Substitutions in a minibinder against Brevibacillus 8-oxo-dGTP diphosphatase

The target was 8-oxo-dGTP diphosphatase from Brevibacillus.

Target sequence: MIRYTICFLKQGSRFLMLNRFHPPTMGLWNGVGGKIEPGESPLMSVLREVWEETGIRLETATYKGVISWKLDGSLTGGMHAFLAELPDDLIYATPSLVEEGVLAWKEEDWLLHPDNSGVPENLPLFLPVMLSTTDCFAYHFDYSKGRVVAHEKRPLPELIK

Starting binder sequence: MTEDEIYERKFEQLVERLRKDGKEKEAEAAERIRDILKEWGHTPKEILFTVKAILEIIEEQRQ

Predicted complex (target, then binder):
């Protein structure tokens, strides 16, 4: 089931990233997010998770699409992805130790460097697309033994006028 | 009825309701998203919930 949300919190050329203490991306830098609770929409969920994990109150976030993955031939999960532009004057001191892990500012170039092993393997395959266009995509990642072995993206229909 | 058949029917009902309400763009989007997810092997249940979630996101993001 696609039951998770993720938000990439952007301020200029950098992102506020979370290195989680626990699976599924334990020890890797990723966006802020989590499991959608009963009765929550994905947008309600992502705004709540950003508040809970960072203390930042967002009024909204921009939907960028849906990411699904299949692990060793089983369809096992997915997340709705959002992007939020943080105010240029926001001051957020890092590193910050929070319940879920460690928050730190990471430069876009560092995150997307092709040899970066500090981020989930799928991140450089979807994040540049989300930053380069206002269009939403559906993404699919096939994993074998913890590695991405195939990936695909398809444009989502234009749903907002 | 199988679980798949139940959720396929629920999807058809969703699309029918959208069209009756004059939401043709949303109905067409739902069908196109279903086709994408079906190609990737998602079950009818997963398709229904994912399409409903995406439509809800879009509705909530409108000003």
């Amino acid at each position: 089931m696609i039951r998770y949300t993720i938000c990439f919190l952007k301020q200029g050329s950098r992102f506020l990233m979370l290195n989680r203490f626990h699976p599924p991306t334990m020890g890797l830098w990723n966006g802020v997010g989590g499991k959608i609770e009963p009765g929550e929409s994905p947008l309600m969920s992502v705004l709540r998770e950003v508040w809970e994990e960072t203390g930042i109150r967002l009024e909204t976030a921009t939907y960028k699409g849906v990411i699904s993955w299949k692990l060793d031939g089983s369809l096992t999960g997915g997340m709705h992805a959002f992007l939020a532009e943080l105010p240029d004057d926001l001051i957020y001191a890092t590193p910050s130790l929070v319940e879920e892990g460690v928050l730190a500012w990471k430069e876009e170039d560092w995150l997307l460097h092709p040899d970066n092993s500090g981020v989930p393997e799928n991140l450089p395959l979807f994040l540049p697309v989300m930053l380069s266009t206002t269009d939403c995509f559906a993404y699919h990642f096939d994993y074998s033994k913890g590695r991405v072995v195939a990936h695909e993206k398809r444009p989502l229909p234009e749903l907002i006028k | 009825m199988t679980e798949d058949e139940i959720y396929e029917r629920k999807f058809e009902q969703l699309v029918e309701r959208l069209r009756k309400d004059g939401k043709e763009k949303e109905a067409e989007a739902a069908e196109r998203i279903r086709d994408i997810l079906k190609e990737w092997g998602h079950t009818p249940k997963e398709i229904l919930f994912t399409v409903k979630a995406i439509l809800e996101i879009i509705e909530e993001q409108r000003q």

All structures and effects on binding described here were predicted by computation, and none was measured.

The first variant changed binder Ile54 to Trp, in helix 3, and was a far poorer predicted binder than the starting design. Isoleucine had rested against target Tyr63, whereas with tryptophan the binder could not be placed reliably on the target. The large indole probably did not fit the available space.

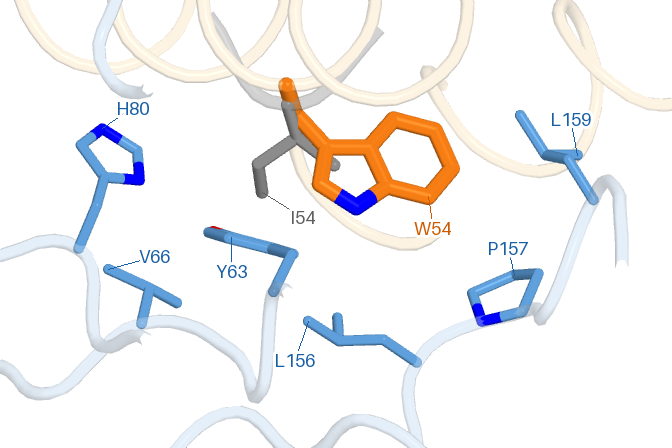
Ile54 to Trp, with the old side chain in gray, the new one in orange and target residues, including Tyr63, Val66 and His80, in blue. In every panel, a dashed line is a polar contact in that particular model; the text follows the consensus of the predictions, so the two can differ.

Glu46 to Lys, Ala53 to Val and Gln61 to Glu, all in helix 3, were together expected to reduce affinity greatly. The original residues had touched target Met1, Pro42 and Tyr63, respectively, and Gln61 had also hydrogen-bonded to the backbone of target Ala61. No dependable bound arrangement emerged, so the charge reversal, the added bulk and the lost amide could not be judged separately.

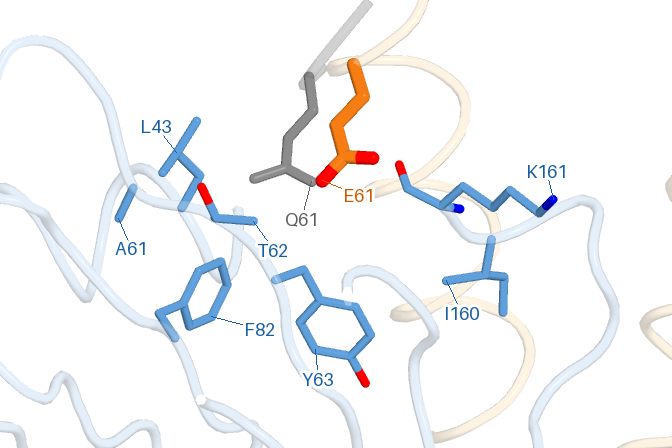
Gln61 to Glu, near target Ala61, Thr62 and Tyr63.

Shortening binder Ile54 to Val was expected to hurt badly. Valine only grazed target Tyr63 and His80, where isoleucine had packed against Tyr63. With both a larger and a smaller replacement faring poorly, this position appeared to need a close match in size.

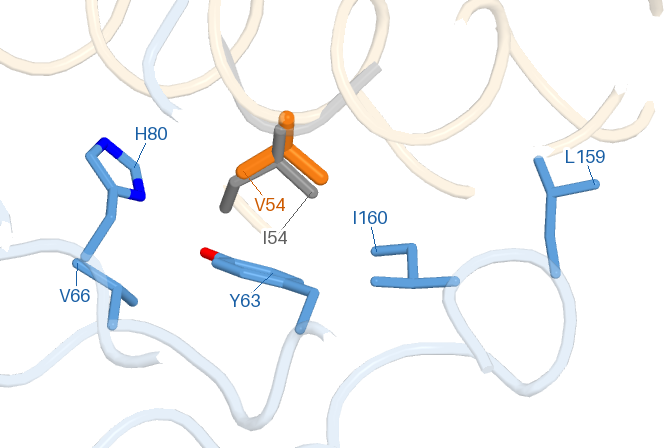
Ile54 to Val, beside target Tyr63, Val66 and His80.

Changing Gln61 to Asn, near the end of helix 3, left predicted affinity about the same, and the starting design remained the running best. The shorter amide lost the hydrogen bond to target Ala61 and the contact with Tyr63, and some packing elsewhere on the helix disappeared too. Those contacts seemed dispensable in this setting.

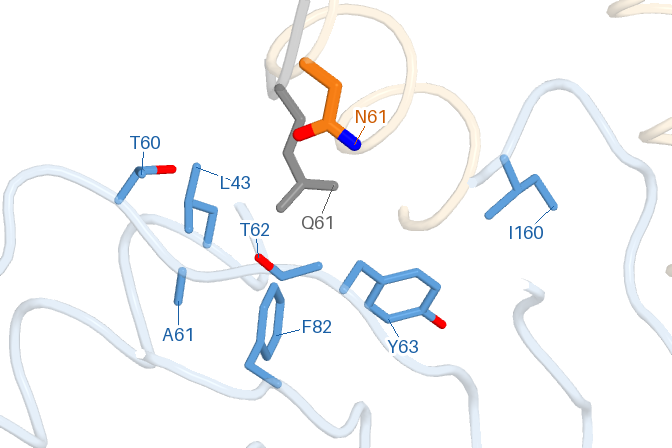
Gln61 to Asn, with target Ala61, Tyr63 and Ile160.

Trp40 to Phe, in helix 2, gave a poorer predicted binder. Phenylalanine still lay against target Ala138, His140, Glu152 and Arg154, but it no longer reached Tyr139 and had no ring NH to donate a hydrogen bond to Glu152. Either loss could have mattered in the starting design.

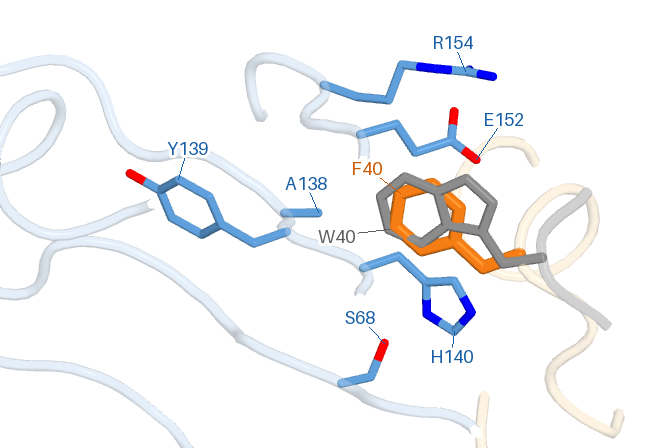
Trp40 to Phe, against target Tyr139, His140, Glu152 and Arg154.

A variant combining Glu39 to Met in helix 2, Gly41 to Pro in the following loop, and Phe49 to Asn and Glu60 to Asp in helix 3 was expected to reduce affinity sharply. Met39 touched target Arg154 but could not replace the salt bridge, and Asn49 gave up the packing on target Met1. Asp60 preserved the contacts with target Ser41 and Leu43. Proline may also have strained the loop, although no single cause was isolated.

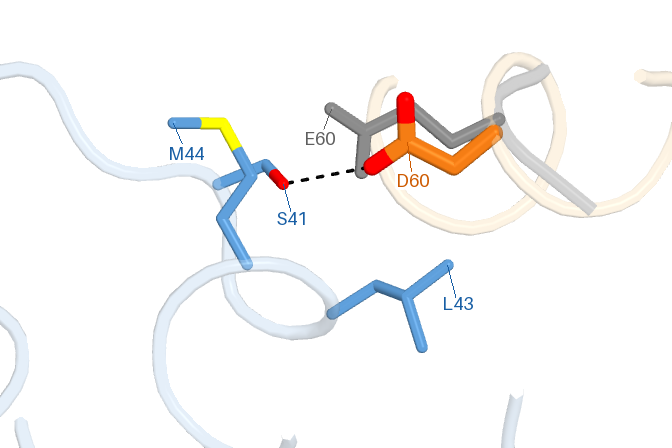
Glu60 to Asp, next to target Ser41, Leu43 and Met44.

Reversing a charge in helix 3, Glu60 to Lys, was expected to enhance affinity. Glutamate had hydrogen-bonded to target Ser41 and leaned on Leu43, while lysine made no lasting contact with the target. The contacts did not explain the gain. This variant became the running best.

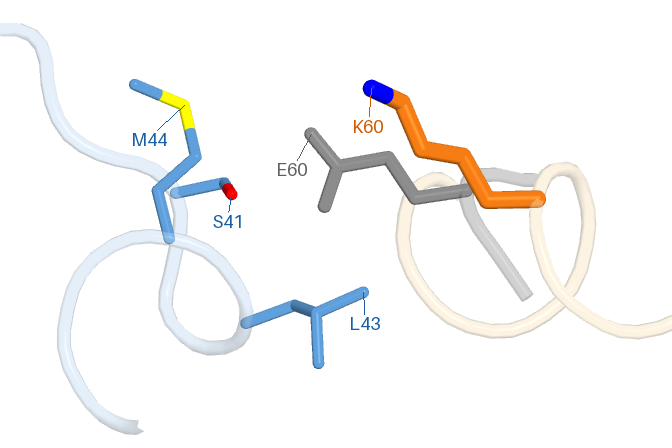
Glu60 to Lys, with target Ser41, Leu43 and Met44.

On that background, Ile33 to Val in helix 2, with Ala53 to Tyr, Ile58 to Ala and Arg62 to Glu in helix 3, produced a better predicted binder. Ala53 had reached only target Pro42, but tyrosine also covered Tyr63 and Phe82 and hydrogen-bonded to the Leu43 backbone. The smaller Val33 and Ala58 still met target Pro157 and Leu159, respectively, and Glu62 had no stable partner on the target. Fuller packing from position 53 was a plausible contributor, though it was not tested alone. All four substitutions were carried forward.

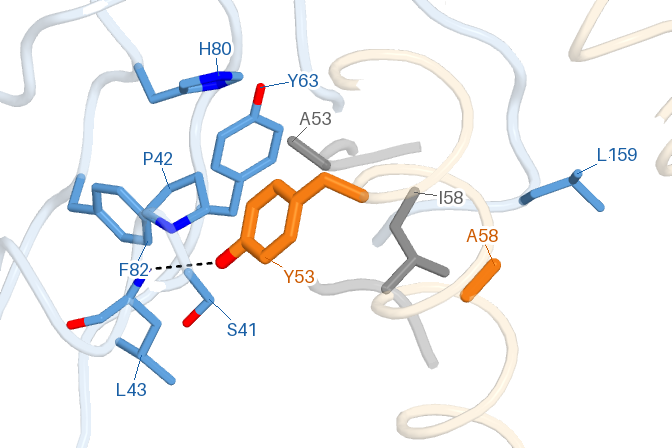
Ala53 to Tyr and Ile58 to Ala, among target Pro42, Leu43, Tyr63, Phe82 and Leu159.

Ala29 to Met and Val33 to Pro in helix 2, plus Ile57 to Thr and Gln61 to Tyr in helix 3, were expected to hurt severely. Both helix 2 positions lost their hold on target Pro157, and Tyr61 lacked the hydrogen bond that glutamine made to the backbone of target Lys161 in the running best. Thr57 stayed against target Tyr63. Proline, which has no backbone NH, may have distorted helix 2.

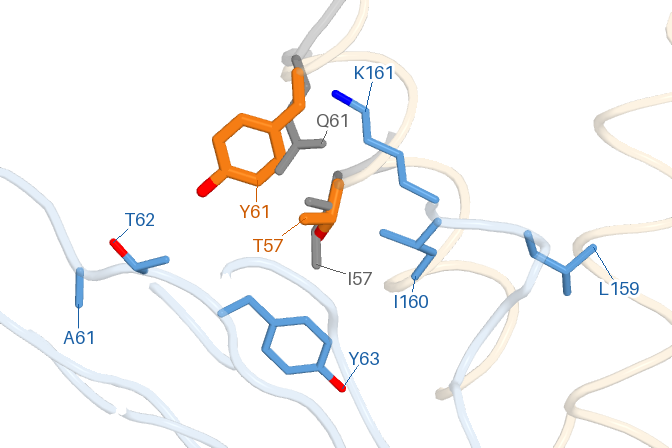
Gln61 to Tyr and Ile57 to Thr, near target Ala61, Tyr63 and Lys161.

Within helix 3, Tyr53 to Gln, Ile57 to Val and Glu62 to Arg were jointly expected to help. Gln53 kept the contact with target Pro42 and formed a hydrogen bond to His80, while leaving Tyr63 and Phe82. Val57 now covered target Pro42, Tyr63 and Phe82, where isoleucine had met only Tyr63, and the restored Arg62 lay against target Leu159. Positions 53 and 57 may have shared this surface more effectively as a polar and hydrophobic pair. The variant took over as the running best.

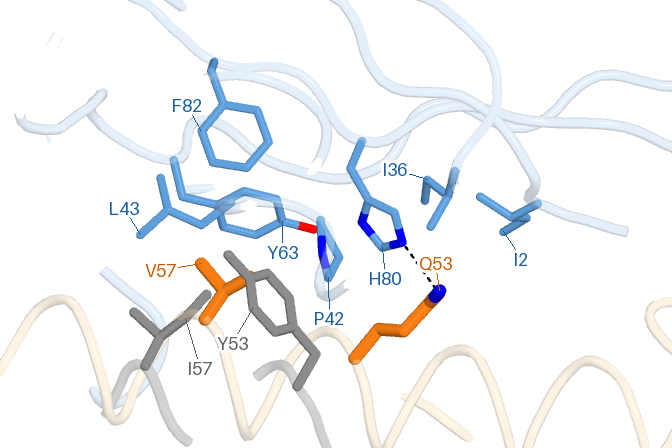
Tyr53 to Gln and Ile57 to Val, facing target Pro42, Tyr63, His80 and Phe82.

Glu39 to Asp and Trp40 to Phe in helix 2, together with Lys60 to Glu in helix 3, made a better predicted binder, and all three were kept. Asp39 retained the salt bridge to target Arg154 without glutamate's close approach to the like charge of target Glu152. Phe40 again lacked the hydrogen bond to Glu152 but this time held on to target Tyr139, and Glu60 regained target Ser41 and Leu43. Because the earlier single substitutions had favored Trp40 and Lys60, relief of repulsion at position 39 was an attractive explanation, although the changed background could also have altered those preferences.

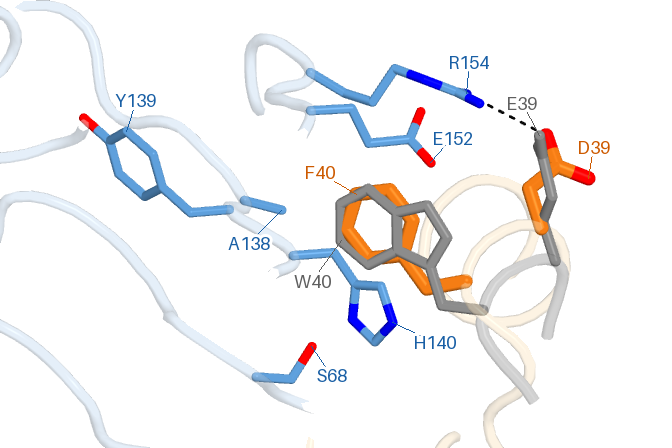
Trp40 to Phe and Glu39 to Asp, beside target Tyr139, His140, Glu152 and Arg154.

Ala29 to Thr, Asp39 to Phe and Phe40 to Tyr in helix 2, with Glu60 to Met in helix 3, yielded a much poorer predicted binder. Phe39 traded the salt bridge to target Arg154 for simple packing, Tyr40 lost target Ala138 and Tyr139, and Met60 dropped the hydrogen bond to target Ser41. Binder His42 also lost its bond to target Ser68. These losses apparently outweighed anything gained by Thr29 reaching target Ile160.

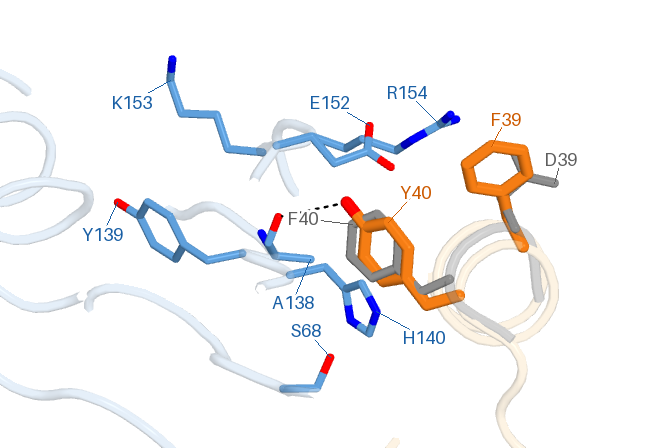
Phe40 to Tyr and Asp39 to Phe, with target Ala138, Tyr139, His140 and Arg154.

Combining Glu8 to Asp in helix 1, His42 to Phe in the loop, and Gln53 to Gly and Val57 to Ile in helix 3 was expected to reduce affinity. Position 8 stayed out of the interface. Phe42 packed against target Ser68 instead of hydrogen-bonding to it, and Gly53 gave up bonds to target His80 and the Ile2 backbone. Ile57 added contact with target His80, but this probably could not offset the missing polar interactions or glycine's tendency to loosen a helix.

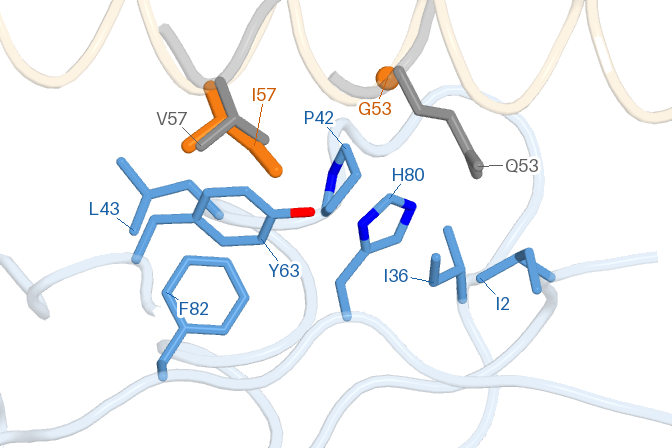
Val57 to Ile and Gln53 to Gly, near target Ile2, Pro42, Tyr63 and His80.

Lys25 to Tyr and Ala29 to Arg in helix 2, with Glu56 to Gln in helix 3, were expected to hurt. Tyr25 and Arg29 each gained a hydrogen bond to the backbone of target Glu158, and the tyrosine spread over target Leu159, Ile160 and Lys161. Gln56 remained against target Ser41. Although binder Glu26 and Ile54 lost some earlier packing, the contacts offered no clear reason for the decline.

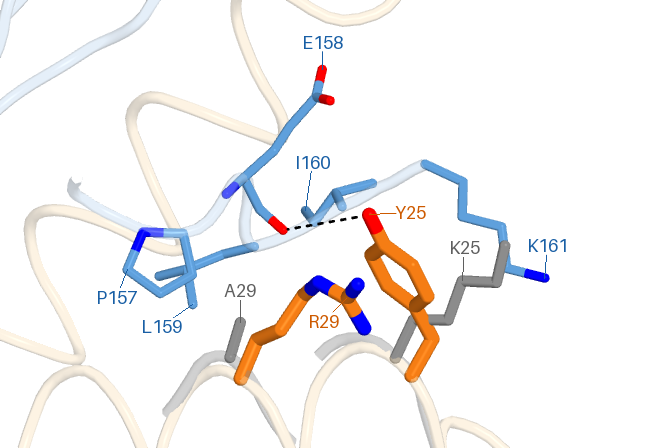
Ala29 to Arg and Lys25 to Tyr, along target Pro157 through Lys161.

Glu46 to Ala, early in helix 3, was expected to make little difference and was not adopted. Alanine still touched target Met1 but lost the hydrogen bond to its backbone, suggesting that this bond contributed little.

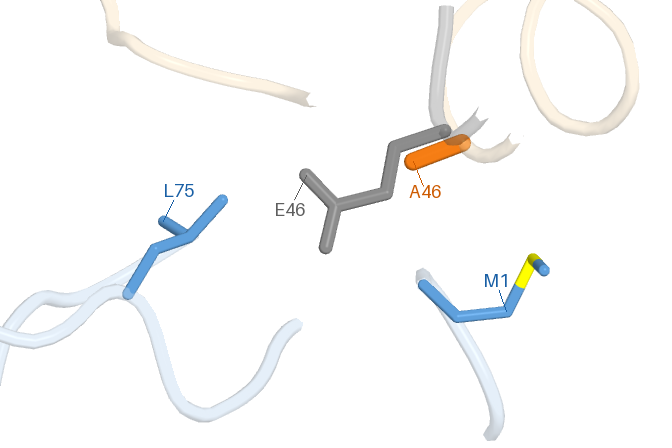
Glu46 to Ala, with target Met1 and Leu75.

With Ala29 to Leu in helix 2 and Glu56 to Val and Glu60 to Asp in helix 3, the design was a poorer predicted binder. Leu29 met target Pro157 and Leu159 as alanine had, while binder Val33 slipped off Pro157. Val56 scarcely reached target Ser41, and Asp60 made no hydrogen bond to it. Crowding at position 29 was one possible cause, but it was not isolated.

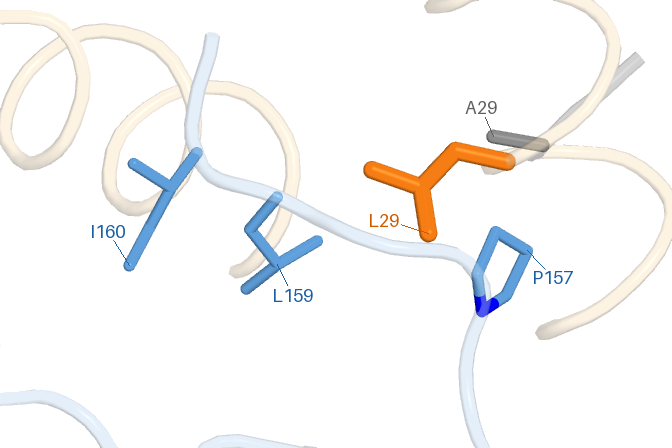
Ala29 to Leu, beside target Pro157, Leu159 and Ile160.

The best design overall was the variant that introduced Asp39 and Phe40 and restored Glu60. It was a far better predicted binder than the start, with a confidently modelled interface. Its net substitutions were Ile33 to Val, Glu39 to Asp, Trp40 to Phe, Ala53 to Gln, Ile57 to Val and Ile58 to Ala.

Final binder sequence: MTEDEIYERKFEQLVERLRKDGKEKEAEAAERVRDILKDFGHTPKEILFTVKQILEVAEEQRQ

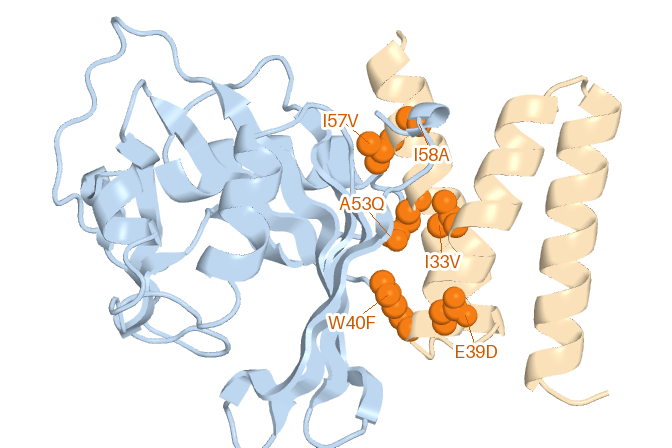
The final complex, with the target in pale blue, the binder in pale orange and side chains that differ from the start as orange spheres.

Against this target, the predictions favored a binder with closely fitted hydrophobic residues in helix 3: isoleucine at 54, and valine at 57 against target Pro42, Tyr63 and Phe82. Beside them, they favored a side chain at 53 able to pack and hydrogen-bond, as glutamine did with target His80. In helix 2 and its loop, the preferred combination was a short acid at 39 for target Arg154, an aromatic ring at 40 reaching target Ala138 through His140, and histidine at 42 bonding to target Ser68. Modest nonpolar residues at 29, 33 and 58 suited the target's Pro157 to Ile160 stretch, while the hydrogen bonds from binder positions 46, 60 and 61 appeared optional. The clearest thing to avoid was resizing Ile54. On the weaker evidence of combined substitutions, the predictions also disfavored removing the charge at 39, enlarging Ala29, and putting proline or glycine within the contacting helices.